# Reading a nanobody interface on a Costars family protein

## The target and its site

The target is a Costars family protein from Oryzinae, the rice group of grasses; the chain shown may be one domain of it.

Target sequence: MNVEEEVGKLKEEIQRLGQKQPDGSYKVTFGVIFNDDRCANIFEALVGTLRAAKKRKIVKYDGELLLQGAHDNVEITLLPPPAVAAA

The binder is a nanobody, a single antibody domain that reaches its target mainly through three loops, CDR1, CDR2 and CDR3. Residues are numbered sequentially along each chain shown.

Starting binder sequence: QVQLVESGGGLVQAGGSLRLSCAASGRIDGIYYMGWFRQAPGKEREFVAVVAVSEDISDYAHSVKGRFTISRDNAKNTVYLQMNSLKPEDTAVYYCAVIPIEPRRRMRYYWGQGTQVTVSS

This is the structural model for those sequences.
């Protein structure tokens, strides 16, 4: 599975596992994603997929190398699609 | 089998510095991180710092950011923790860890024996 496909699936799984916010974003902790059995079967390296999504401004969270246990409570925010911005 | 040997702990006055070392031996396949955790008496083991072995990326607990620096020497399979501006609350047993990153597996930590760091006021 390539990075674009994994990032796409990450967006779906965050929407499934997370809580929708008034602004259309979703919030879920790293621990919830990491410990989810479905996510364990989808992602080859979840931390790498999260870093790719962060670089693309699809998600935001504090830190770079998220570790099971130590960072279980780090909040991952799936950003809403950007308002239409023609470049 | 992975074995980790920490060194460099000791007694130091507040404001002082120490450098911890952790040499890893044995076979570690695939991608992994190396890092430091610490445990003060009566407290849970807590994250201090981590570095990716294959990339130049590191991360720190908020309480040590700006004071501690993690680095690595891949030729020696060794990680270091430079601890500056030490405070009494940094007193703990410091543990080195290896964290293999494998597909479809939860992270599995390998731990060293720990090295005592005591910071006196």
């Amino acid at each position: 599975m390539n990075v674009e496909e994994e990032v796409g699936k990450l967006k779906e799984e965050i929407q499934r596992l997370g809580q929708k916010q008034p602004d259309g974003s979703y919030k879920v902790t790293f621990g919830v994603i990491f410990n989810d059995d479905r996510c364990a079967n989808i992602f080859e390296a979840l931390v790498g997929t999260l870093r790719a999504a962060k670089k693309r401004k699809i998600v935001k969270y504090d830190g770079e190398l998220l570790l099971q246990g130590a960072h279980d409570n780090v909040e991952i925010t799936l950003l809403p699609p950007p308002a239409v911005a023609a470049a | 089998q992975v074995q980790l040997v920490e060194s460099g702990g000791g007694l130091v006055q507040a404001g002082g510095s120490l450098r911890l070392s952790c040499a890893a031996s044995g076979r570690i396949d695939g991608i992994y991180y190396m890092g430091w955790f610490r445990q003060a008496p009566g407290k849970e083991r807590e994250f201090v710092a981590v570095v990716a072995v294959s990339e130049d990326i590191s991360d720190y607990a908020h309480s040590v950011k700006g004071r501690f620096t993690i680095s690595r020497d891949n030729a020696k399979n060794t990680v270091y923790l430079q601890m500056n501006s030490l405070k009494p609350e940094d007193t703990a047993v410091y543990y080195c860890a290896v964290i293999p990153i494998e597909p479809r597996r939860r992270m599995r930590y390998y731990w060293g024996q720990g090295t005592q760091v005591t910071v006196s006021s």

The site combines helix residues (Phe30, Phe34, Ala40, Asn41, Ile42, Val47 and Arg51) with loop residues (Phe43, Glu44, Gly63 to Gln68, Ala70 and His71). It is therefore partly greasy, partly charged, and has exposed backbone that can hydrogen-bond.

The structures and binding effects below are plausible, but they are computed predictions and not measurements. Each mutant is compared with the parent, meaning the best design so far. A mutant predicted to bind better becomes the next parent; otherwise the parent stays.

## CDR2 over Glu64 and Leu65

Does Ser58→Ile, in CDR2, render the binder less effective at binding the target?

Prediction: Yes, less effective. In the parent, Ser58 only grazes the target's Glu64 and Leu65. The model finds no confident placement for the mutant, so the new contacts cannot be read. A likely reason is that a bulky, greasy side chain suits this edge, close to a charged glutamate, less well than a small polar one. The starting design remains the parent.

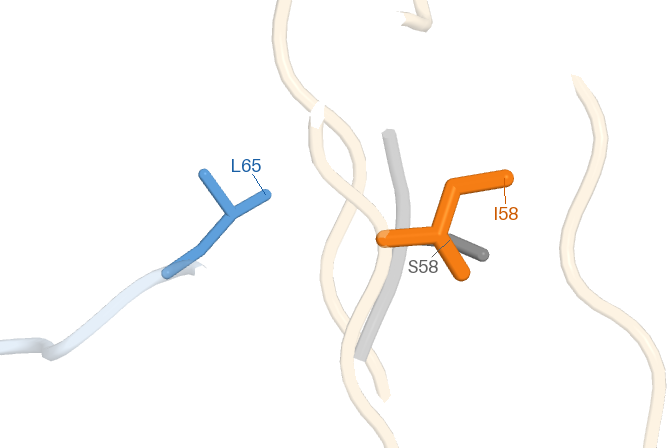
Ser58→Ile near target Leu65, with the variant laid onto the earlier design's pose; the old side chain is gray, the new one orange and the target blue. Here and below, any dashes link polar atoms that lie close in one sampled model; the text goes by what most predictions agree on, which may be fewer bonds.

Is binding better after the paired CDR2 mutations Ala52→Ser and Ile57→Val, or not?

Prediction: Not. It's worse. In the parent, Ala52 rests against target Leu65, and Ile57 covers both Glu64 and Leu65. The mutant's pose is too uncertain to show what replaces these contacts. Serine brings a polar group to a greasy leucine, which may be part of the trouble, but the pair cannot be split: valine at 57 is not tested alone here. The parent is unchanged.

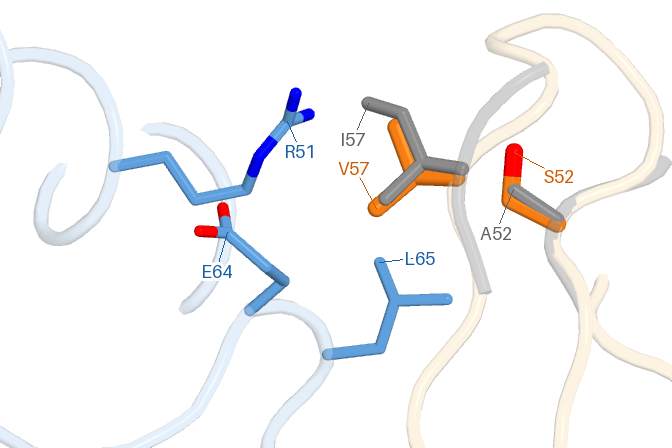
Ala52→Ser and Ile57→Val near target Arg51, Glu64 and Leu65, with the variant laid onto the earlier design's pose.

State how the double substitution Ile57→Lys and Asp59→Ile, both in CDR2, alters the interaction between the binder and the target.

Prediction: The interaction is diminished. Parent Ile57 packs against target Glu64 and Leu65. Asp59 sits against Gly63 and Glu64, and its side chain hydrogen-bonds to the backbone of Glu64 and Leu65. The model offers no trustworthy pose for the mutant. Isoleucine's side chain cannot hydrogen-bond, so losing Asp59's bonds is a reasonable suspect, though lysine at 57 may share the blame. The parent stays.

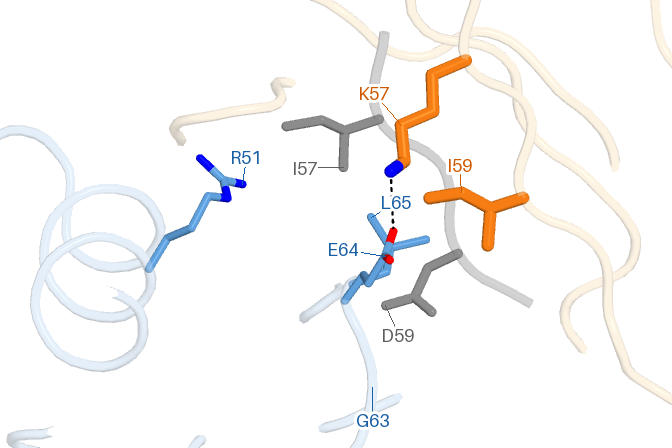
Ile57→Lys and Asp59→Ile near target Arg51, Gly63, Glu64 and Leu65.

Does combining Ala52→Gly in CDR2 with Tyr109→Phe in CDR3 cost us anything in binding to the target?

Prediction: Yes, binding is lost, by a plain margin. Parent Ala52 touches target Leu65, while the side chain of Tyr109 hydrogen-bonds to the backbone of Gln68. Glycine has no side chain to offer the leucine, and phenylalanine keeps tyrosine's ring but lacks its hydroxyl. Either change could plausibly hurt; with no dependable pose and both made together, their shares remain unknown. The parent is kept.

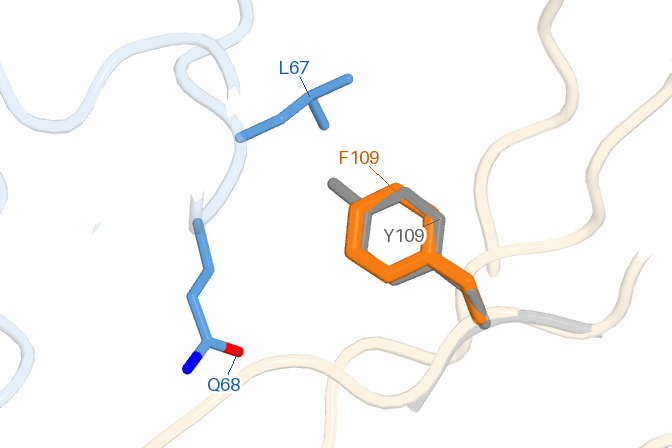
Tyr109→Phe near target Leu67 and Gln68, with the variant laid onto the earlier design's pose.

Would the variant carrying Ile57→Leu and Asp59→Pro, again in CDR2, hurt the binder's grip on the target?

Prediction: Yes, it would weaken binding. The same parent contacts are at stake: Ile57 on target Glu64 and Leu65, and Asp59 on Gly63 and Glu64 with its side-chain bonds to the backbone of Glu64 and Leu65. Once more the mutant's placement is unclear. Leucine is close to isoleucine in size and greasiness, whereas proline's side chain cannot hydrogen-bond, so position 59 looks the likelier source. That is an inference, not a separate test. The parent stands.

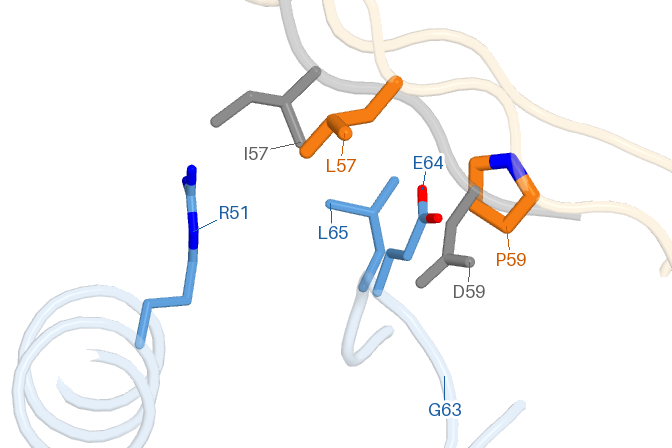
Ile57→Leu and Asp59→Pro near target Arg51, Gly63, Glu64 and Leu65.

## CDR3 along Phe34 and Gln68

Would the Pro100→Leu variant, changed in CDR3, bind the target less well than the parent?

Prediction: No, it would bind better. Yet neither proline nor leucine at 100 makes a steady contact with the target, and the only listed change is a loss: Ile57 no longer packs on target Glu64. The contacts do not explain the gain. Leu100 is carried forward in the new parent.

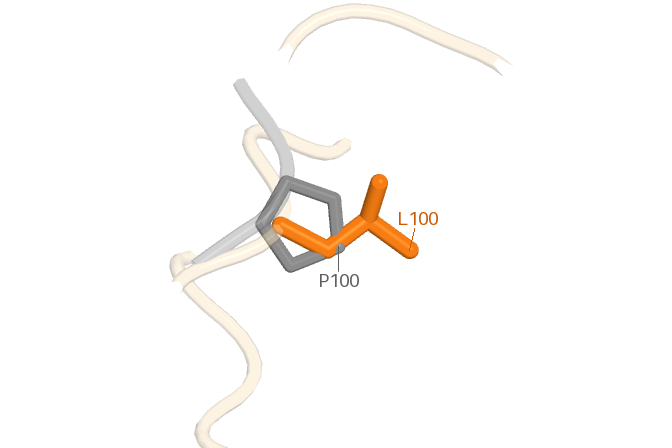
Pro100→Leu, where no target residue is close enough to be drawn.

Does Met107→Val, in CDR3, render the binder less effective at binding the target?

Prediction: Yes, far less effective. Parent Met107 packs against target Phe34, Leu67 and Gln68, and its own backbone hydrogen-bonds to Gln68. The mutant has no confident pose to compare. Valine is also greasy but shorter, so it probably fills this junction less well. Because the mutation stands alone, the large drop belongs to position 107. The parent, with Leu100, is retained.

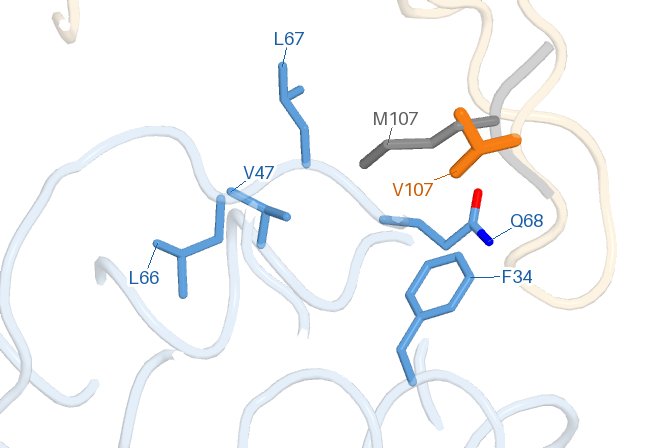
Met107→Val near target Phe34, Val47, Leu66, Leu67 and Gln68.

Is binding better after Met107→Ile and Tyr109→Phe, both in CDR3, or not?

Prediction: Not. It's much worse. The parent residues work side by side: Met107 covers target Phe34, Leu67 and Gln68 and bonds to Gln68 through its backbone, while Tyr109 uses its side chain to reach the backbone of Gln68. The mutant's pose cannot be relied on. Isoleucine, like valine, is greasy but reaches less far than methionine, which may explain much of the loss; removing tyrosine's hydroxyl may add to it. The parent does not change.

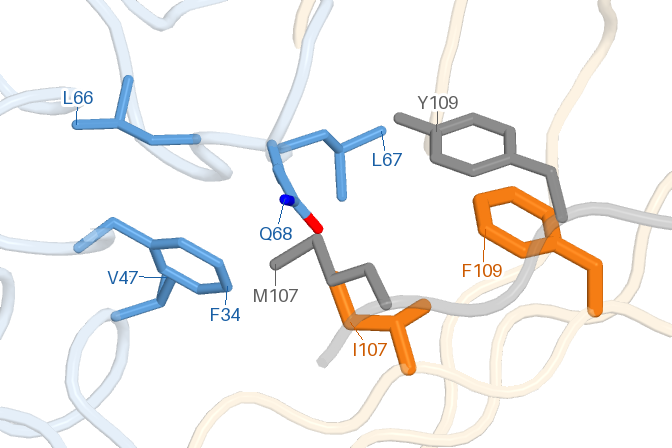
Met107→Ile and Tyr109→Phe near target Phe34, Val47, Leu66, Leu67 and Gln68.

## CDR2 and CDR3 at the edges of the site

State how the joint substitution of Val51→Ile in CDR2 and Arg104→Gly in CDR3 alters the interaction between the binder and the target.

Prediction: It leaves the interaction essentially unaltered. Val51 only brushes target Leu65, and so does Ile51. Arg104 lies lightly against Ala40 and Asn41; Gly104 lies just as lightly against Ala40 and Phe43. Elsewhere, binder Phe47 gains packing on Ala70. Little was resting on either side chain, which fits the flat result. The mutations are not carried forward.

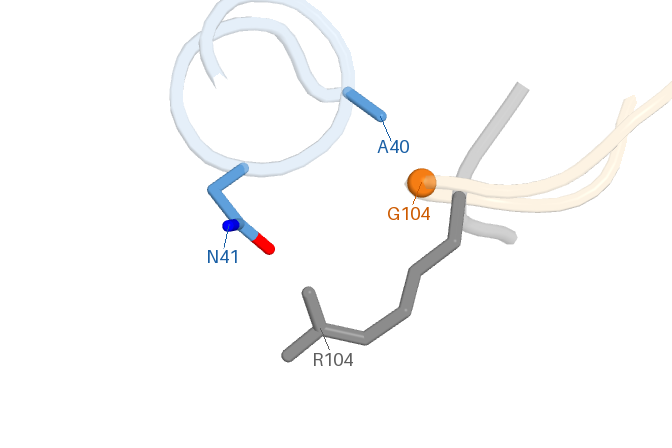
Arg104→Gly near target Ala40 and Asn41.

Does pairing Ile57→Val in CDR2 with Arg106→Pro in CDR3 cost us anything in binding to the target?

Prediction: No, it gains binding. Ile57 packs on target Arg51 and Leu65 in this parent; Val57 packs on both and on Glu64 as well. Residue 106 makes only light contact with Phe34 and Gln68, before and after. One possible reason is that an uncharged proline suits the surroundings of greasy Phe34 better than a charged arginine, but the two mutations are not separated. Val57 and Pro106 join Leu100 in the new parent.

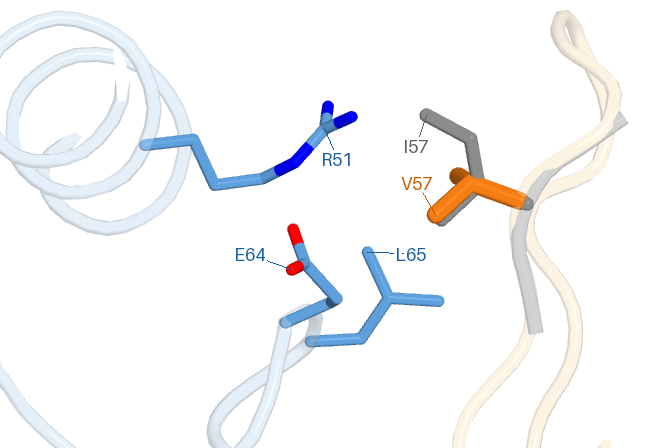
Ile57→Val near target Arg51, Glu64 and Leu65.

Would the variant with Tyr33→Met in CDR1 and Tyr109→Leu in CDR3 hurt the binder's grip on the target?

Prediction: Yes, it would weaken binding greatly. Met33 still packs on target Leu65 and Leu67, as Tyr33 does. Leu109, however, makes no steady contact, where Tyr109's side chain bonds to the backbone of Gln68. Met107 also loses its packing on Leu67 and Gln68. New greasy contacts appear, from binder Tyr32 to Val47, Ile99 to Leu67 and Ile101 to Ala45, but they do not compensate. Leucine cannot replace tyrosine's hydrogen bond, a likely factor, although Met33 is not cleared. The parent holds.

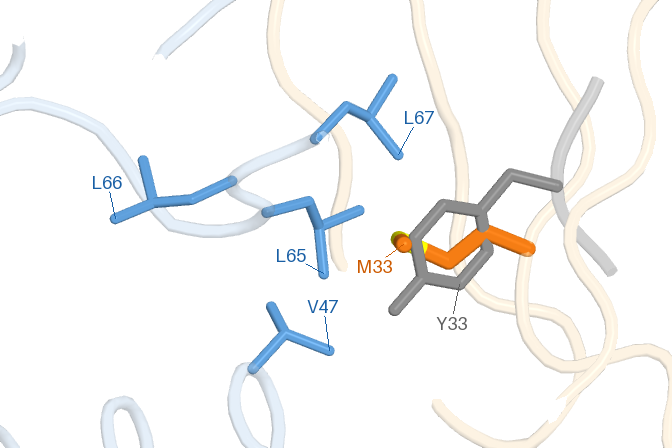
Tyr33→Met near target Val47, Leu65, Leu66 and Leu67.

## CDR3 beside Phe43 and Glu44

Would the Arg104→His variant, changed in CDR3, bind the target less well than the parent?

Prediction: No, it would bind better. Arg104 barely meets target Ala40 and Asn41. His104 is far busier: its side chain hydrogen-bonds to the backbone of Ala40, Asn41 and Phe43, it packs on Phe43 and Glu44, and its backbone bonds to that of Glu44. Histidine is both aromatic and able to hydrogen-bond, which plausibly suits this mix of greasy ring and open backbone. His104 enters the new parent.

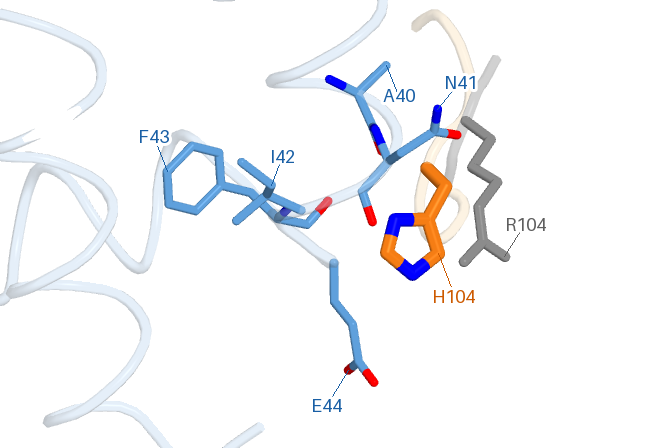
Arg104→His near target Ala40, Asn41, Ile42, Phe43 and Glu44.

Does His104→Ile, at the same CDR3 position, render the binder less effective at binding the target?

Prediction: Yes, less effective. Ile104 has no steady contact with the target, so the hydrogen bonds and packing of His104 all disappear. Neighbors pick up some work: binder Glu102 packs on Ala45, and Arg105 packs on Phe34 and bonds through its side chain to that residue's backbone. This does not make up the deficit. Isoleucine is greasy but has no side-chain group for hydrogen bonding, the probable weakness here. His104 stays in the parent.

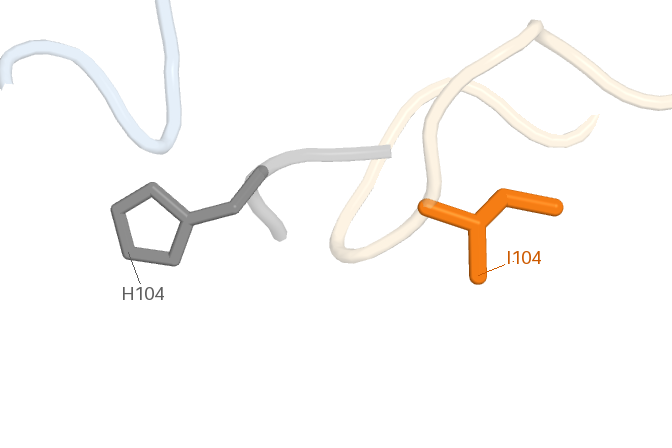
His104→Ile, with the old binder laid onto the new pose; no target residue is close enough to be drawn.

Is binding better after Val51→Ile in CDR2 together with Ile101→Leu in CDR3, or not?

Prediction: Not better; about unchanged. Residue 51 just skims target Leu65 with either side chain. Ile101 has a faint contact with Ala45, and Leu101 has none that lasts. These are swaps among similar greasy residues at lightly used positions, so a flat result is unsurprising. The parent remains as it was.

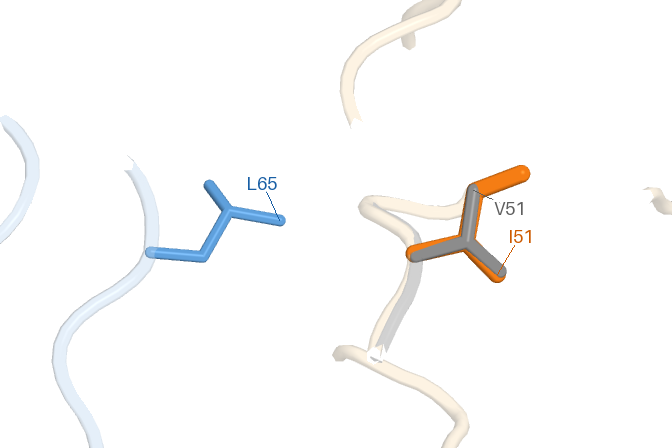
Val51→Ile near target Leu65.

## Asp59 and the Gly63 to Leu65 loop

State how the double substitution Asp59→Glu in CDR2 and Pro106→Arg in CDR3 alters the interaction between the binder and the target.

Prediction: The interaction is greatly diminished. Glu59 keeps the side-chain hydrogen bonds to the backbone of target Glu64 and Leu65, but packs on Gly63 and Leu65 instead of Gly63 and Glu64. Arg106 touches Phe34 and Gln68 as lightly as Pro106 does. Farther off, His104 loses its bonds to the backbone of Ala40 and Phe43, and binder Phe37 its packing on Leu67. Glutamate's extra length or arginine's charge may disturb the fit; the pair does not say which. The parent is kept.

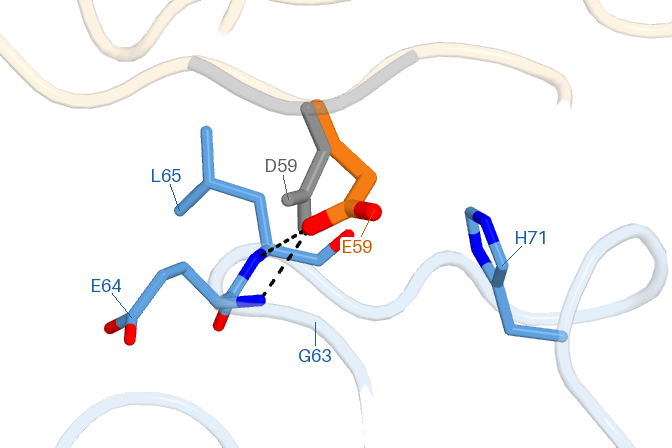
Asp59→Glu near target Gly63, Glu64, Leu65 and His71.

Does Asp59→Asn, a single mutation in CDR2, cost us anything in binding to the target?

Prediction: Yes, binding is lost. Asn59 gives up the packing on target Gly63 and Glu64 and the side-chain bonds to the backbone of Glu64 and Leu65, forming one hydrogen bond to His71 instead. Asparagine is nearly aspartate's size but carries no charge, so charge seems to matter here. This time the loss belongs to position 59 alone. The parent keeps Asp59.

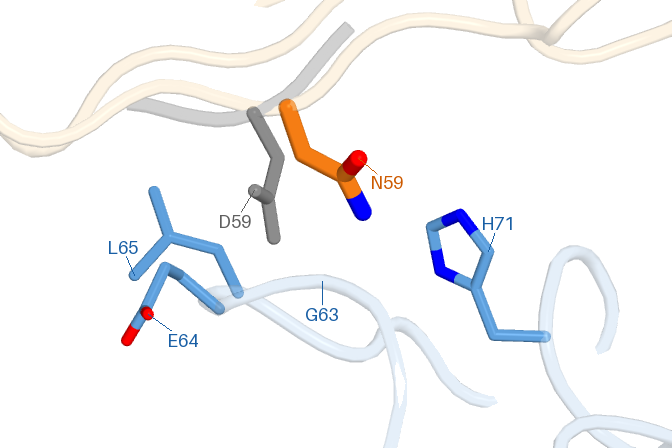
Asp59→Asn near target Gly63, Glu64, Leu65 and His71.

## CDR1 and CDR2 around Leu65, Leu67 and Arg51

Would the variant with Tyr33→His in CDR1 and Val53→Met in CDR2 hurt the binder's grip on the target?

Prediction: No, it would improve it. The contacts alone would not suggest this. Tyr33 packs on target Leu65 and Leu67, while His33 only grazes them; residue 53 has no steady contact in either form; and binder Phe37 loses its packing on Leu67. The gain is unexplained, and its source could be either mutation or both. His33 and Met53 are carried into the new parent.

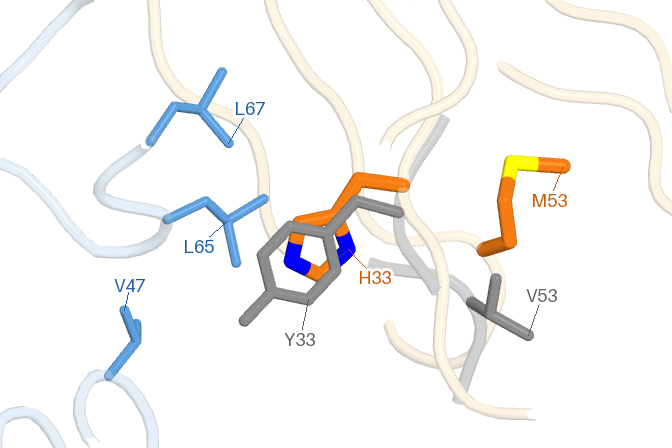
Tyr33→His and Val53→Met near target Val47, Leu65 and Leu67.

Would the variant with Val50→Leu and Glu55→Asp, both in CDR2, bind the target less well than the parent?

Prediction: Yes, far less well. Leu50 packs on target Leu65 and Leu67 just as Val50 does. Glu55 forms a salt bridge with Arg51, but Asp55 barely touches it. Binder Phe47 gives up Ala70, while Phe37 gains Leu67. Aspartate has the same charge but is shorter, so the lost salt bridge is the likeliest cause, though Leu50 is not ruled out. The parent stands.

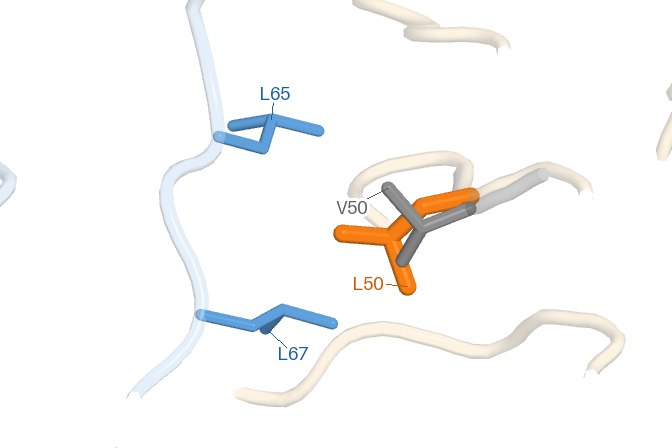
Val50→Leu near target Leu65 and Leu67.

## The whole interface

The best design overall is therefore the parent carrying His33, Met53, Val57, Leu100, His104 and Pro106. It is predicted to bind far better than the starting design, with a confident modelled interface.

Final binder sequence: QVQLVESGGGLVQAGGSLRLSCAASGRIDGIYHMGWFRQAPGKEREFVAVVAMSEDVSDYAHSVKGRFTISRDNAKNTVYLQMNSLKPEDTAVYYCAVILIEPHRPMRYYWGQGTQVTVSS

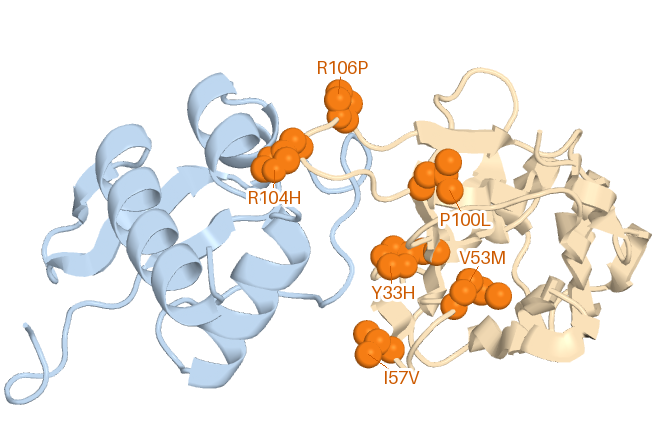
The whole final complex, with the target pale blue, the binder pale orange and the side chains that differ from the start shown as orange spheres.

## What this target wants from a binder

The predictions favor a greasy center with precise polar contacts around it. Against target Leu65 and Leu67, CDR2 offers small greasy residues: Val50, Ala52 and Val57. Serine and glycine at 52 appear only in weaker pairs. At 57, valine belongs to one weaker pair and one stronger one, so its partners matter.

Around that center, Asp59 is the clearest polar need. Every replacement tried there accompanies a loss, and asparagine does so alone. Glu55 should probably keep its full length to reach Arg51, and Ser58 is better not made bulky and greasy.

In CDR3, Met107 is the firmest requirement, since valine alone brings a large predicted loss. Tyr109 likely needs its hydroxyl for the backbone of Gln68, though it is only ever changed alongside another residue. Position 104 favors histidine, which can both pack and hydrogen-bond, over arginine or isoleucine. Proline at 106 looks preferable to arginine, with the doubt that both tests were paired.

Positions 51 and 101 appear tolerant of similar greasy residues. Leu100, and the pair His33 and Met53, help for reasons the contacts do not show, a reminder that contacts alone do not account for every predicted gain.